# Changing an antibody Fv against a Trm112 family protein

The target is a Trm112 family protein from a Gammaproteobacteria bacterium.

Target sequence: MDKKLLSILCCPVTHKGLSLARSSVLSSVNTAIEAGELLNRDGAVVTEKLKEALVTDDGKTLYPINDGIPVLLEGEACALDQLR

Starting Fv, with the heavy and light chains each numbered sequentially: VH: QVQLVQSGAEVKKPGSSVKVSCKASGGTSGMFVVGWVRQAPGQGLEWVGSVIPVYGTPNYARKFQGRVTITADKSSNIAYMELTSLRFEDTAVYYCARGLINMRYLGEGGYNYLFYVWGQGTTVTVSS VL: QSALTQPPSASGSPGQSVTISCTGTYNDVGKYNFVSWYQQHAGKVPKLMIFEVSERLSGVPDRFSGSKSGNTASLTVSGLQAEDEADYYCSSGDSSLNEQVFGGGTKLTVL

Modelled complex:
Amino acid sequence: MDKKLLSILCCPVTHKGLSLARSSVLSSVNTAIEAGELLNRDGAVVTEKLKEALVTDDGKTLYPINDGIPVLLEGEACALDQLR
Amino acid sequence: QVQLVQSGAEVKKPGSSVKVSCKASGGTSGMFVVGWVRQAPGQGLEWVGSVIPVYGTPNYARKFQGRVTITADKSSNIAYMELTSLRFEDTAVYYCARGLINMRYLGEGGYNYLFYVWGQGTTVTVSS
Amino acid sequence: QSALTQPPSASGSPGQSVTISCTGTYNDVGKYNFVSWYQQHAGKVPKLMIFEVSERLSGVPDRFSGSKSGNTASLTVSGLQAEDEADYYCSSGDSSLNEQVFGGGTKLTVL
């Protein structure tokens, strides 16, 4: 999927805009994933490192991208206040 | 990248039905649209309908309402379009396409689909 | 019949500019920036070129540009090249019908 198309997507809960997670955010998220410390909003431990993800414009919520497909499901979202 | 592979050509009699399949390579759950667009010989593109597989609710052009059923099987990455009560004017190439819905205006009823990957098309010929 | 009106044909010589119009109503063109443009070469499947009126997908040459004024969207192809010979379709969501609509298509010929 062309990344320019992300501009028409939004958070399904808050309707805030989305952008690609910067490399620093991905690194922090992946460190937490490796430590077994990242929970999604369904309460499941995230076990696979992310190559790409979306972040809400307020910087608070992350949605994974799997194989180039945005996963815009509330239960799969991760609150970024979990990061150190 | 995603590739869409459709079922083979069909020759049908008036009054019968056709069911066209569209299988996506790769991908799993997520927010994407499967659209069906047809093109009669020598004519332009015509939207038939769309479905978002994770929500399951299709949207159909009024012209086809009552004759078309669009479904998606989440577990197999296959979508289907079934068109019933076939007429001679239903002769066309039927494309499936993967796309996105513009989410920013859904709350006020603003629907807009963008189709960024297309299947090879399925020729349906309605002939006596 | 199509809900969006396009000229059936357009032509230009290599290096010239050609503009293709797409006229609709407030509910499909004017209200939102929903118009997209698809290119279809003879015997090929359609390809999305421009979305949100003016946004080019990656890999689309910048000689393709889109704009809108009122209820009319336009696709301009500048620096016309032989490979631009194709059919071009505008498309948009109709907010009154909750349907996706296509224009009737424009056959662009490079002379």

All structures and binding outcomes here are computed predictions rather than measurements.

## Heavy L100E

Heavy Leu100, in CDR-H3, rests against target Met1, Leu5, Ile8 and Leu9. Does L100E gain or lose affinity compared with the starting design?

Prediction: It loses a great deal of affinity. The model cannot place the variant reliably, so its contacts are unknown. Burying a charged carboxylate among these hydrophobic side chains is probably costly.

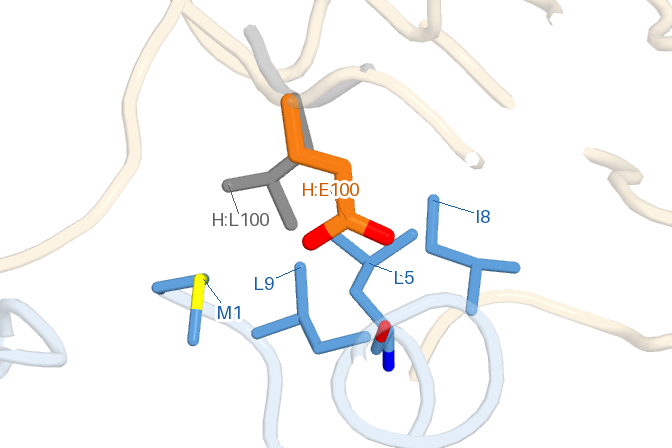
Heavy L100E laid onto the earlier pose beside target Met1, Leu5, Ile8 and Leu9, with the old side chain gray, the new one orange and target residues blue. Dashes in these pictures mark polar contacts in a single prediction; the text goes by what most predictions agree on, which may be fewer bonds.

## Heavy L100I

Isoleucine keeps the size and hydrophobicity of heavy Leu100 at the same target patch. Is the L100I variant expected to bind more strongly?

Prediction: No, it appears to bind more weakly. No dependable pose emerges. Since the two residues are isomers, the position may be sensitive to exact shape.

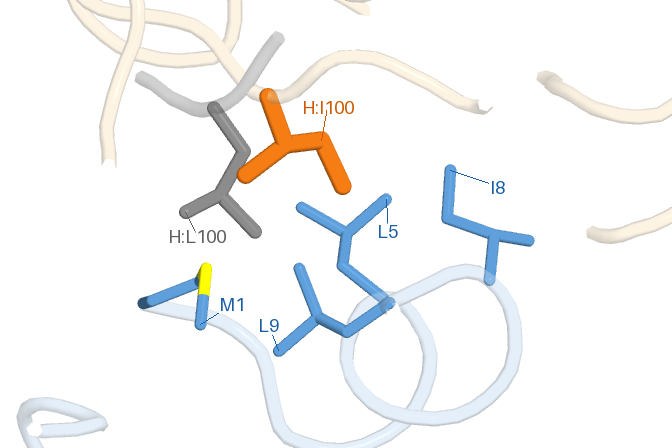
Heavy L100I with target Met1, Leu5, Ile8 and Leu9.

## Light L57G

Light Leu57, in CDR-L2, lies against target Asp2, and its neighbors, light Arg56 and Ser58, hydrogen-bond to target Lys4 and Asp2, respectively. Is L57G tolerated without loss of affinity?

Prediction: No, affinity is lost. The binding geometry becomes uncertain. Glycine removes the side chain and may also loosen the backbone that presents those hydrogen bonds.

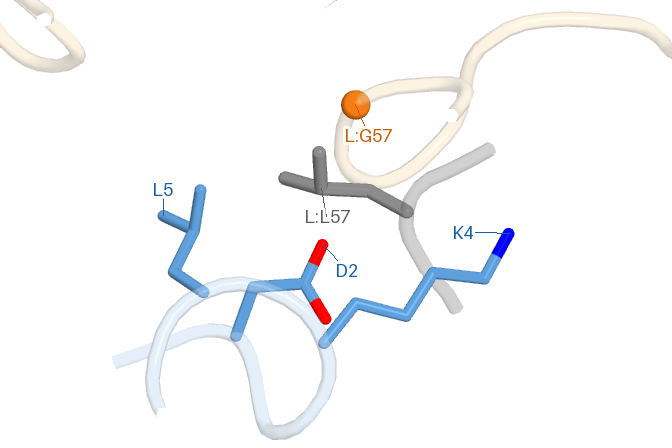
Light L57G with target Asp2, Lys4 and Leu5.

## Heavy Y116W with light E55R

Heavy Tyr116, in CDR-H3, covers target Met1 and Leu5, while light Glu55, in CDR-L2, only grazes target Lys4. Does Y116W/E55R gain or lose affinity against the best design so far?

Prediction: It loses affinity. The variant has no reliable pose. Tryptophan may be too bulky, or arginine may repel the target lysine, but the two effects cannot be separated.

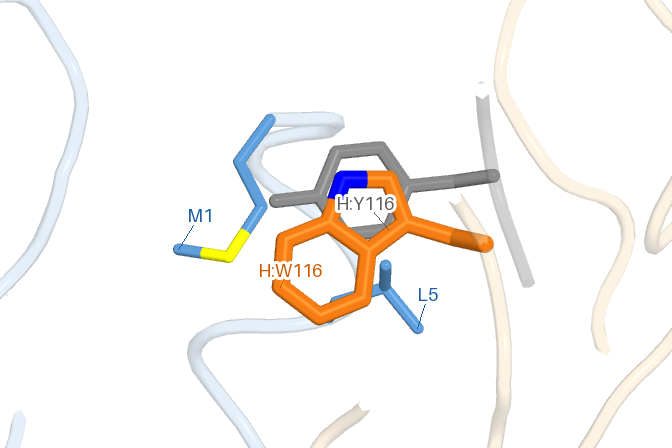
Heavy Y116W with target Met1 and Leu5.

## Light F34G/S95P

Neither light Phe34, in CDR-L1, nor light Ser95, in CDR-L3, touches the target consistently. Is the F34G/S95P variant predicted to bind more strongly?

Prediction: No, it appears to bind more weakly. The model finds no convincing placement, and the original contacts do not explain why. Glycine and proline both alter backbone freedom, so the effect may be indirect.

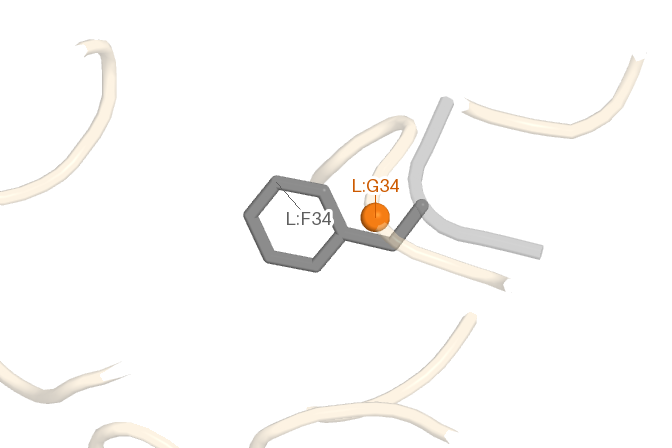
Light F34G, with no target residue close enough to draw.

## Heavy L100Y/R104Q/Y116R with light F51E

Heavy Leu100 and Tyr116 share the target's hydrophobic N-terminal patch. Heavy Arg104 contacts target Ile8 and hydrogen-bonds to the backbone of target Ser7, while light Phe51, in the framework, meets target Lys4, Leu5 and Ile8. Are these changes tolerated together?

Prediction: No, affinity falls sharply. No trustworthy pose remains. Placing charges and a larger ring against a nonpolar surface probably disrupts it, though no single change can be blamed.

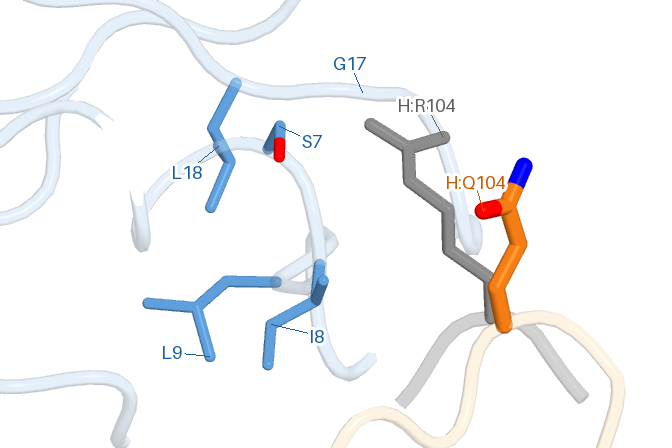
Heavy R104Q laid onto the earlier pose, with target Ser7, Ile8, Leu9, Gly17 and Leu18.

## Heavy I101G

Heavy Ile101, in CDR-H3, only brushes target Ile8 and Leu9. Does I101G gain or lose affinity?

Prediction: It loses affinity. The modelled pose is unreliable. With so little direct contact to lose, a plausible cause is extra flexibility in the loop between heavy Leu100 and Asn102, both of which touch the target.

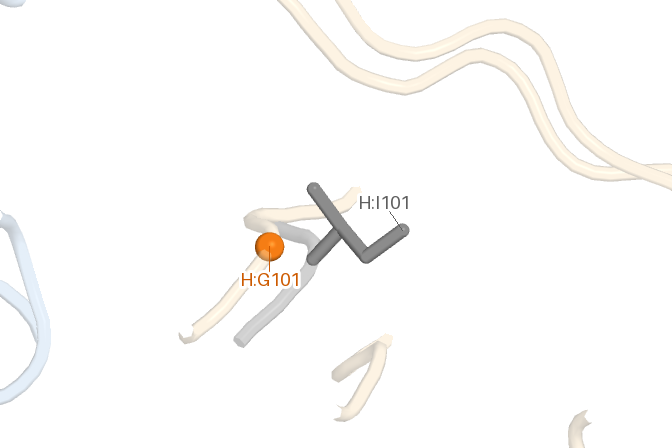
Heavy I101G, with no target residue near enough to show.

## Heavy I101S/N102D/R104Y/L114N

Within CDR-H3, heavy Asn102, Arg104 and Leu114 all lie against target Ile8, which heavy Ile101 grazes. Heavy Arg104 also bonds to the backbone of target Ser7. Is this variant expected to bind more strongly?

Prediction: No, it appears to bind far more weakly. Its contacts cannot be read with confidence. Together, the changes make the surroundings of target Ile8 more polar and remove the arginine, either of which could matter.

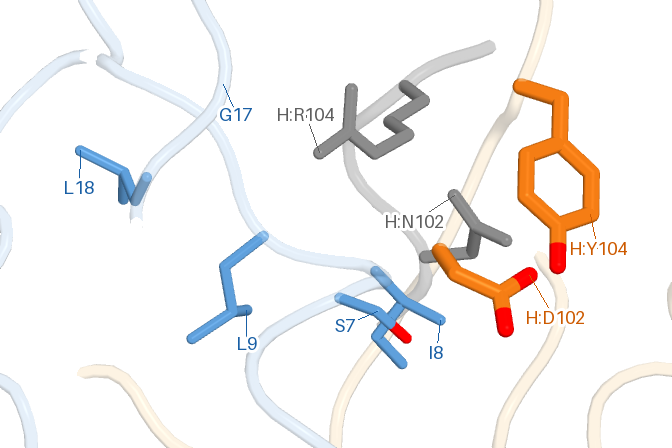
Heavy R104Y and N102D laid onto the earlier pose, with target Ser7, Ile8, Leu9, Gly17 and Leu18.

## Heavy T28S/I101A/L106Y with light F34A

Heavy Thr28, in CDR-H1, skims target Ile69, and heavy Ile101 skims target Ile8 and Leu9. Heavy Leu106 and light Phe34 make no lasting target contact. Is this combination tolerated without loss of affinity?

Prediction: No, affinity is lost. The model settles on no clear pose, and such faint starting contacts offer little explanation. Altered packing within the antibody is one possibility.

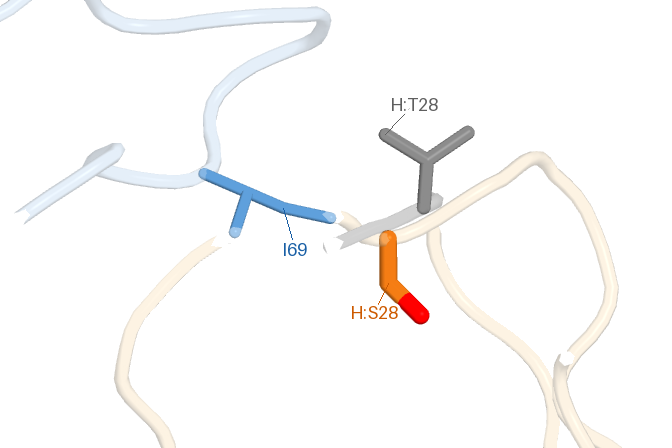
Heavy T28S with target Ile69.

## Heavy I101N

This change puts a polar amide in place of heavy Ile101, on the fringe of target Ile8 and Leu9. Does I101N gain or lose affinity?

Prediction: Neither; affinity is about the same, and the change is not kept. Heavy Asn101 still grazes target Ile8, and heavy Arg104 gains a backbone-to-backbone hydrogen bond with that residue. Considering the glycine result, position 101 may benefit from having a side chain without needing a hydrophobic one.

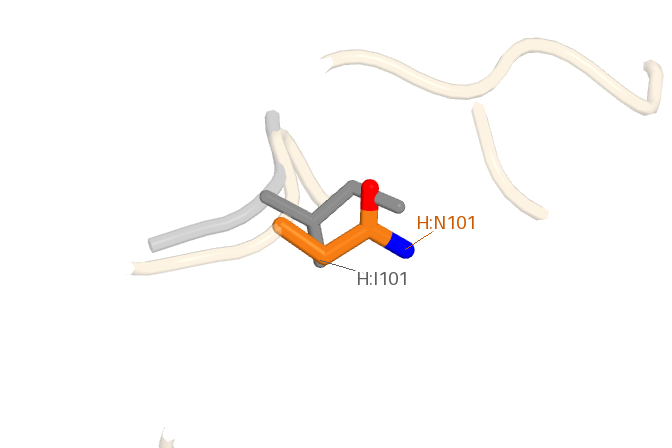
Heavy I101N, with no target residue within drawing range.

## Heavy S29Y

Heavy Ser29, in CDR-H1, makes only glancing contact with target Ile69, Val71 and Leu73. Is the S29Y variant predicted to bind more strongly?

Prediction: Yes, it appears to bind more strongly, and it becomes the best design so far. Heavy Tyr29 lies against target Val71, Leu73 and Glu76. Its ring probably covers nonpolar surface that serine is too short to reach, while its hydroxyl suits the nearby glutamate.

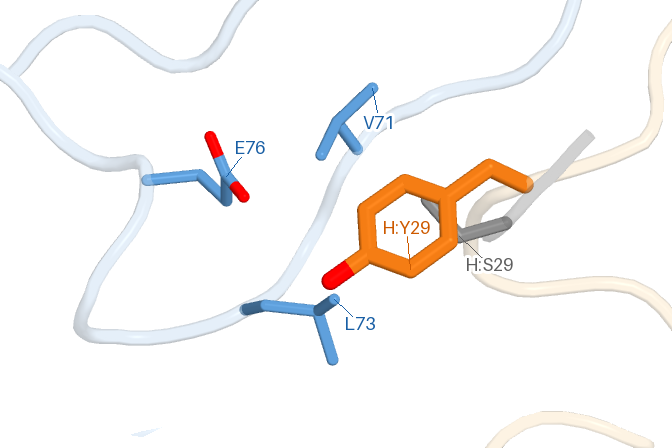
Heavy S29Y with target Val71, Leu73 and Glu76.

## Heavy G27N/T28S

In the design carrying heavy S29Y, heavy Gly27 brushes target Asp67 and Ile69, and heavy Thr28 brushes target Ile69. Is G27N/T28S tolerated without loss of affinity?

Prediction: Yes, and affinity even improves, so both changes are kept. Heavy Asn27 only grazes target Asp67, and heavy Ser28 only grazes target Ile69. These contacts do not explain the gain, which might come from a better-shaped CDR-H1.

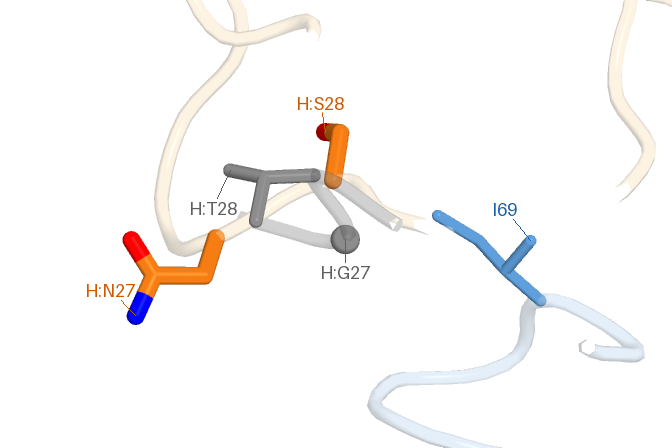
Heavy G27N and T28S near target Ile69, with the old binder laid onto the new pose.

## Heavy F32M/R98W/I101V with light R56Y

Heavy Phe32, in CDR-H1, rests on target Ile69, which heavy Arg98 just reaches. Heavy Ile101 skims target Ile8 and Leu9, and the backbone of light Arg56 bonds to target Lys4. Does this variant gain or lose affinity against the best design so far?

Prediction: It loses affinity by a wide margin. Heavy Met32 meets target Pro70 instead of Ile69, and heavy Trp98 has no stable target contact. Heavy Val101 and light Tyr56 preserve the old contacts.

Elsewhere, heavy Tyr29 loses target Leu73, heavy Leu100 loses target Met1, and heavy Met31 loses its backbone hydrogen bond with target Pro70. This suggests that CDR-H1 sits differently, although the responsible change is not isolated.

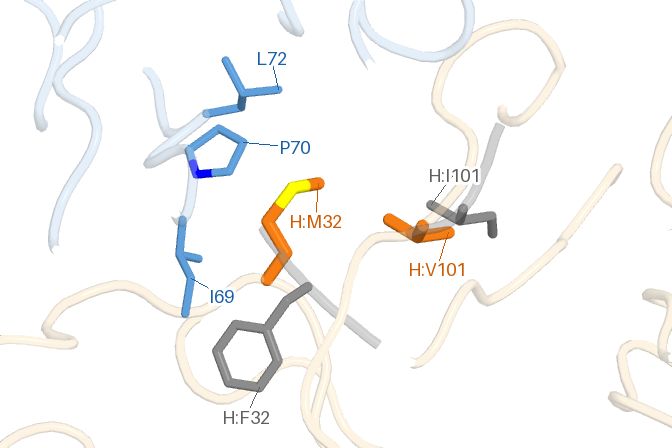
Heavy F32M and I101V with target Ile69, Pro70 and Leu72.

## Heavy F32Y/L100V

Heavy Phe32 contacts target Ile69, and heavy Leu100 spans target Met1, Leu5, Ile8 and Leu9. Is the F32Y/L100V variant expected to bind more strongly?

Prediction: No, it appears to bind much more weakly. Heavy Tyr32 only skims target Ile69, and heavy Val100 no longer reaches target Leu9. Heavy Met103 loses its backbone hydrogen bond with target Ile8 and its contacts with target Leu9 and Cys10.

Heavy Arg104 now touches target Cys10, and heavy Leu106 touches target His15. CDR-H3 seems to have shifted, with the new contacts failing to make up for the old.

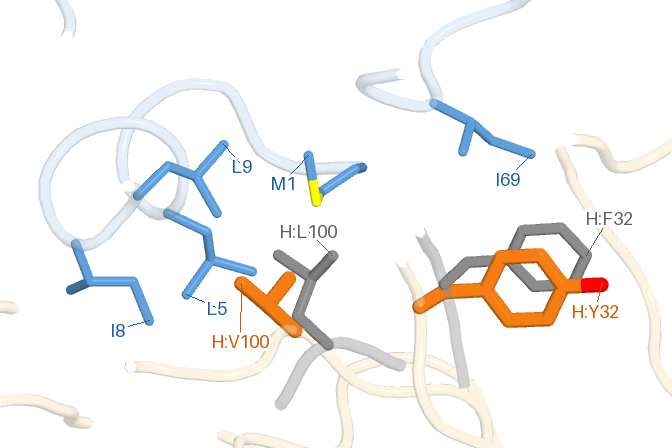
Heavy L100V and F32Y with target Met1, Leu5, Ile8, Leu9 and Ile69.

## Heavy F32Y/Y55R/L100V with light N98K

Starting again from the best design so far, the same changes to heavy Phe32 and Leu100 are joined by changes to heavy Tyr55, in CDR-H2, and light Asn98, in CDR-L3. Neither added position touches the target steadily. Is this combination tolerated without loss of affinity?

Prediction: Yes, and affinity even improves, so the whole set is kept. Heavy Tyr32 holds target Ile69, and heavy Val100 reaches target Met1, Leu5, Ile8 and Leu9.

Heavy Arg55 and light Lys98 make no stable target contact, yet they are all that distinguishes this variant from the previous one. One or both may act through loop conformation or overall charge, but the contacts do not reveal how.

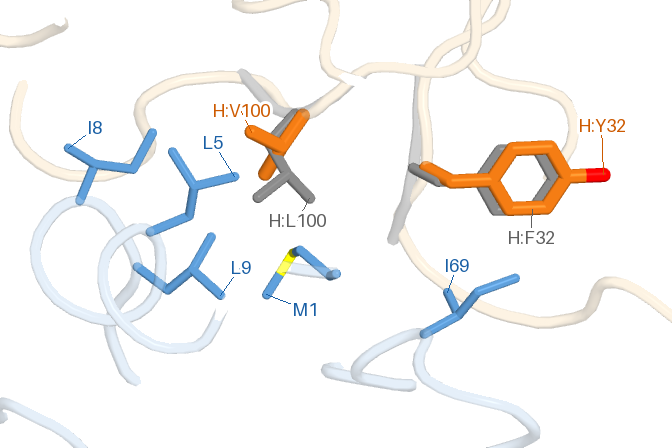
Heavy L100V and F32Y in this combination, with target Met1, Leu5, Ile8, Leu9 and Ile69.

## Heavy L106N

Heavy Leu106, in CDR-H3, has no consistent target contact in the best design so far. Does L106N gain or lose affinity?

Prediction: It loses a great deal of affinity. No reliable pose is found, and direct contacts cannot account for the loss. The leucine may support the loop through hydrophobic packing that asparagine cannot supply.

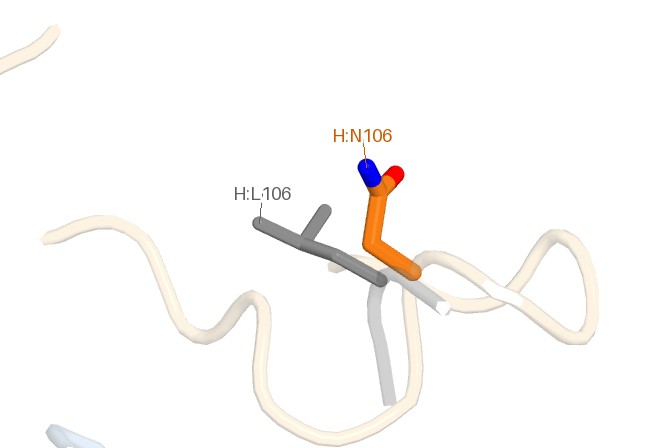
Heavy L106N laid onto the earlier pose, with no target residue close enough to draw.

## The resulting design

The best design overall carries heavy G27N/T28S/S29Y/F32Y/Y55R/L100V and light N98K. It is predicted to bind far more strongly than the starting Fv, with a confidently modelled interface.

Final sequence: VH: QVQLVQSGAEVKKPGSSVKVSCKASGNSYGMYVVGWVRQAPGQGLEWVGSVIPVRGTPNYARKFQGRVTITADKSSNIAYMELTSLRFEDTAVYYCARGVINMRYLGEGGYNYLFYVWGQGTTVTVSS VL: QSALTQPPSASGSPGQSVTISCTGTYNDVGKYNFVSWYQQHAGKVPKLMIFEVSERLSGVPDRFSGSKSGNTASLTVSGLQAEDEADYYCSSGDSSLKEQVFGGGTKLTVL

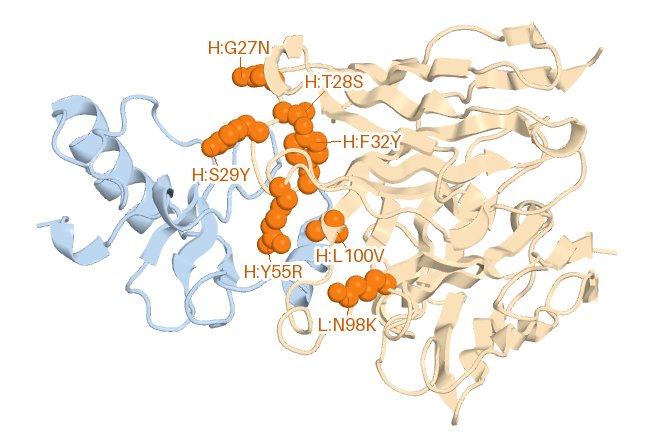
The whole final complex, with the target pale blue, the binder pale orange and the side chains that differ from the start as orange spheres.

## What this target wants from a binder

The predictions favor a largely nonpolar cover over target Met1, Leu5, Ile8 and Leu9. Heavy position 100 does best with leucine or, in the right background, valine, supported by heavy Leu114, heavy Tyr116 and light Phe51. Heavy Asn102, heavy Arg104 and light Glu52 complete the surroundings of target Ile8. Heavy Met103 bonds to that residue's backbone and extends to target Leu9, Cys10, Pro12 and Leu72. Alongside, light Arg56, Leu57 and Ser58 hold target Asp2 and Lys4 through packing and hydrogen bonds.

Along target Ile69 to Glu76, the predictions favor aromatic residues in CDR-H1. Heavy Tyr29, the only gain traced to a single change, covers target Val71 and Leu73 and hydrogen-bonds to target Glu76 in the final model. A ring at heavy position 32 meets target Ile69, heavy Val54 touches target Leu73, and the backbone of heavy Met31 pairs with target Pro70 and Val71.

The predictions weigh against glutamate or isoleucine at heavy position 100, glycine at heavy position 101 or light position 57, and asparagine at heavy position 106. They also disfavor combinations that put charge on the hydrophobic patch. Residues that make little target contact can still matter, so changes are best judged in the sequence that will carry them.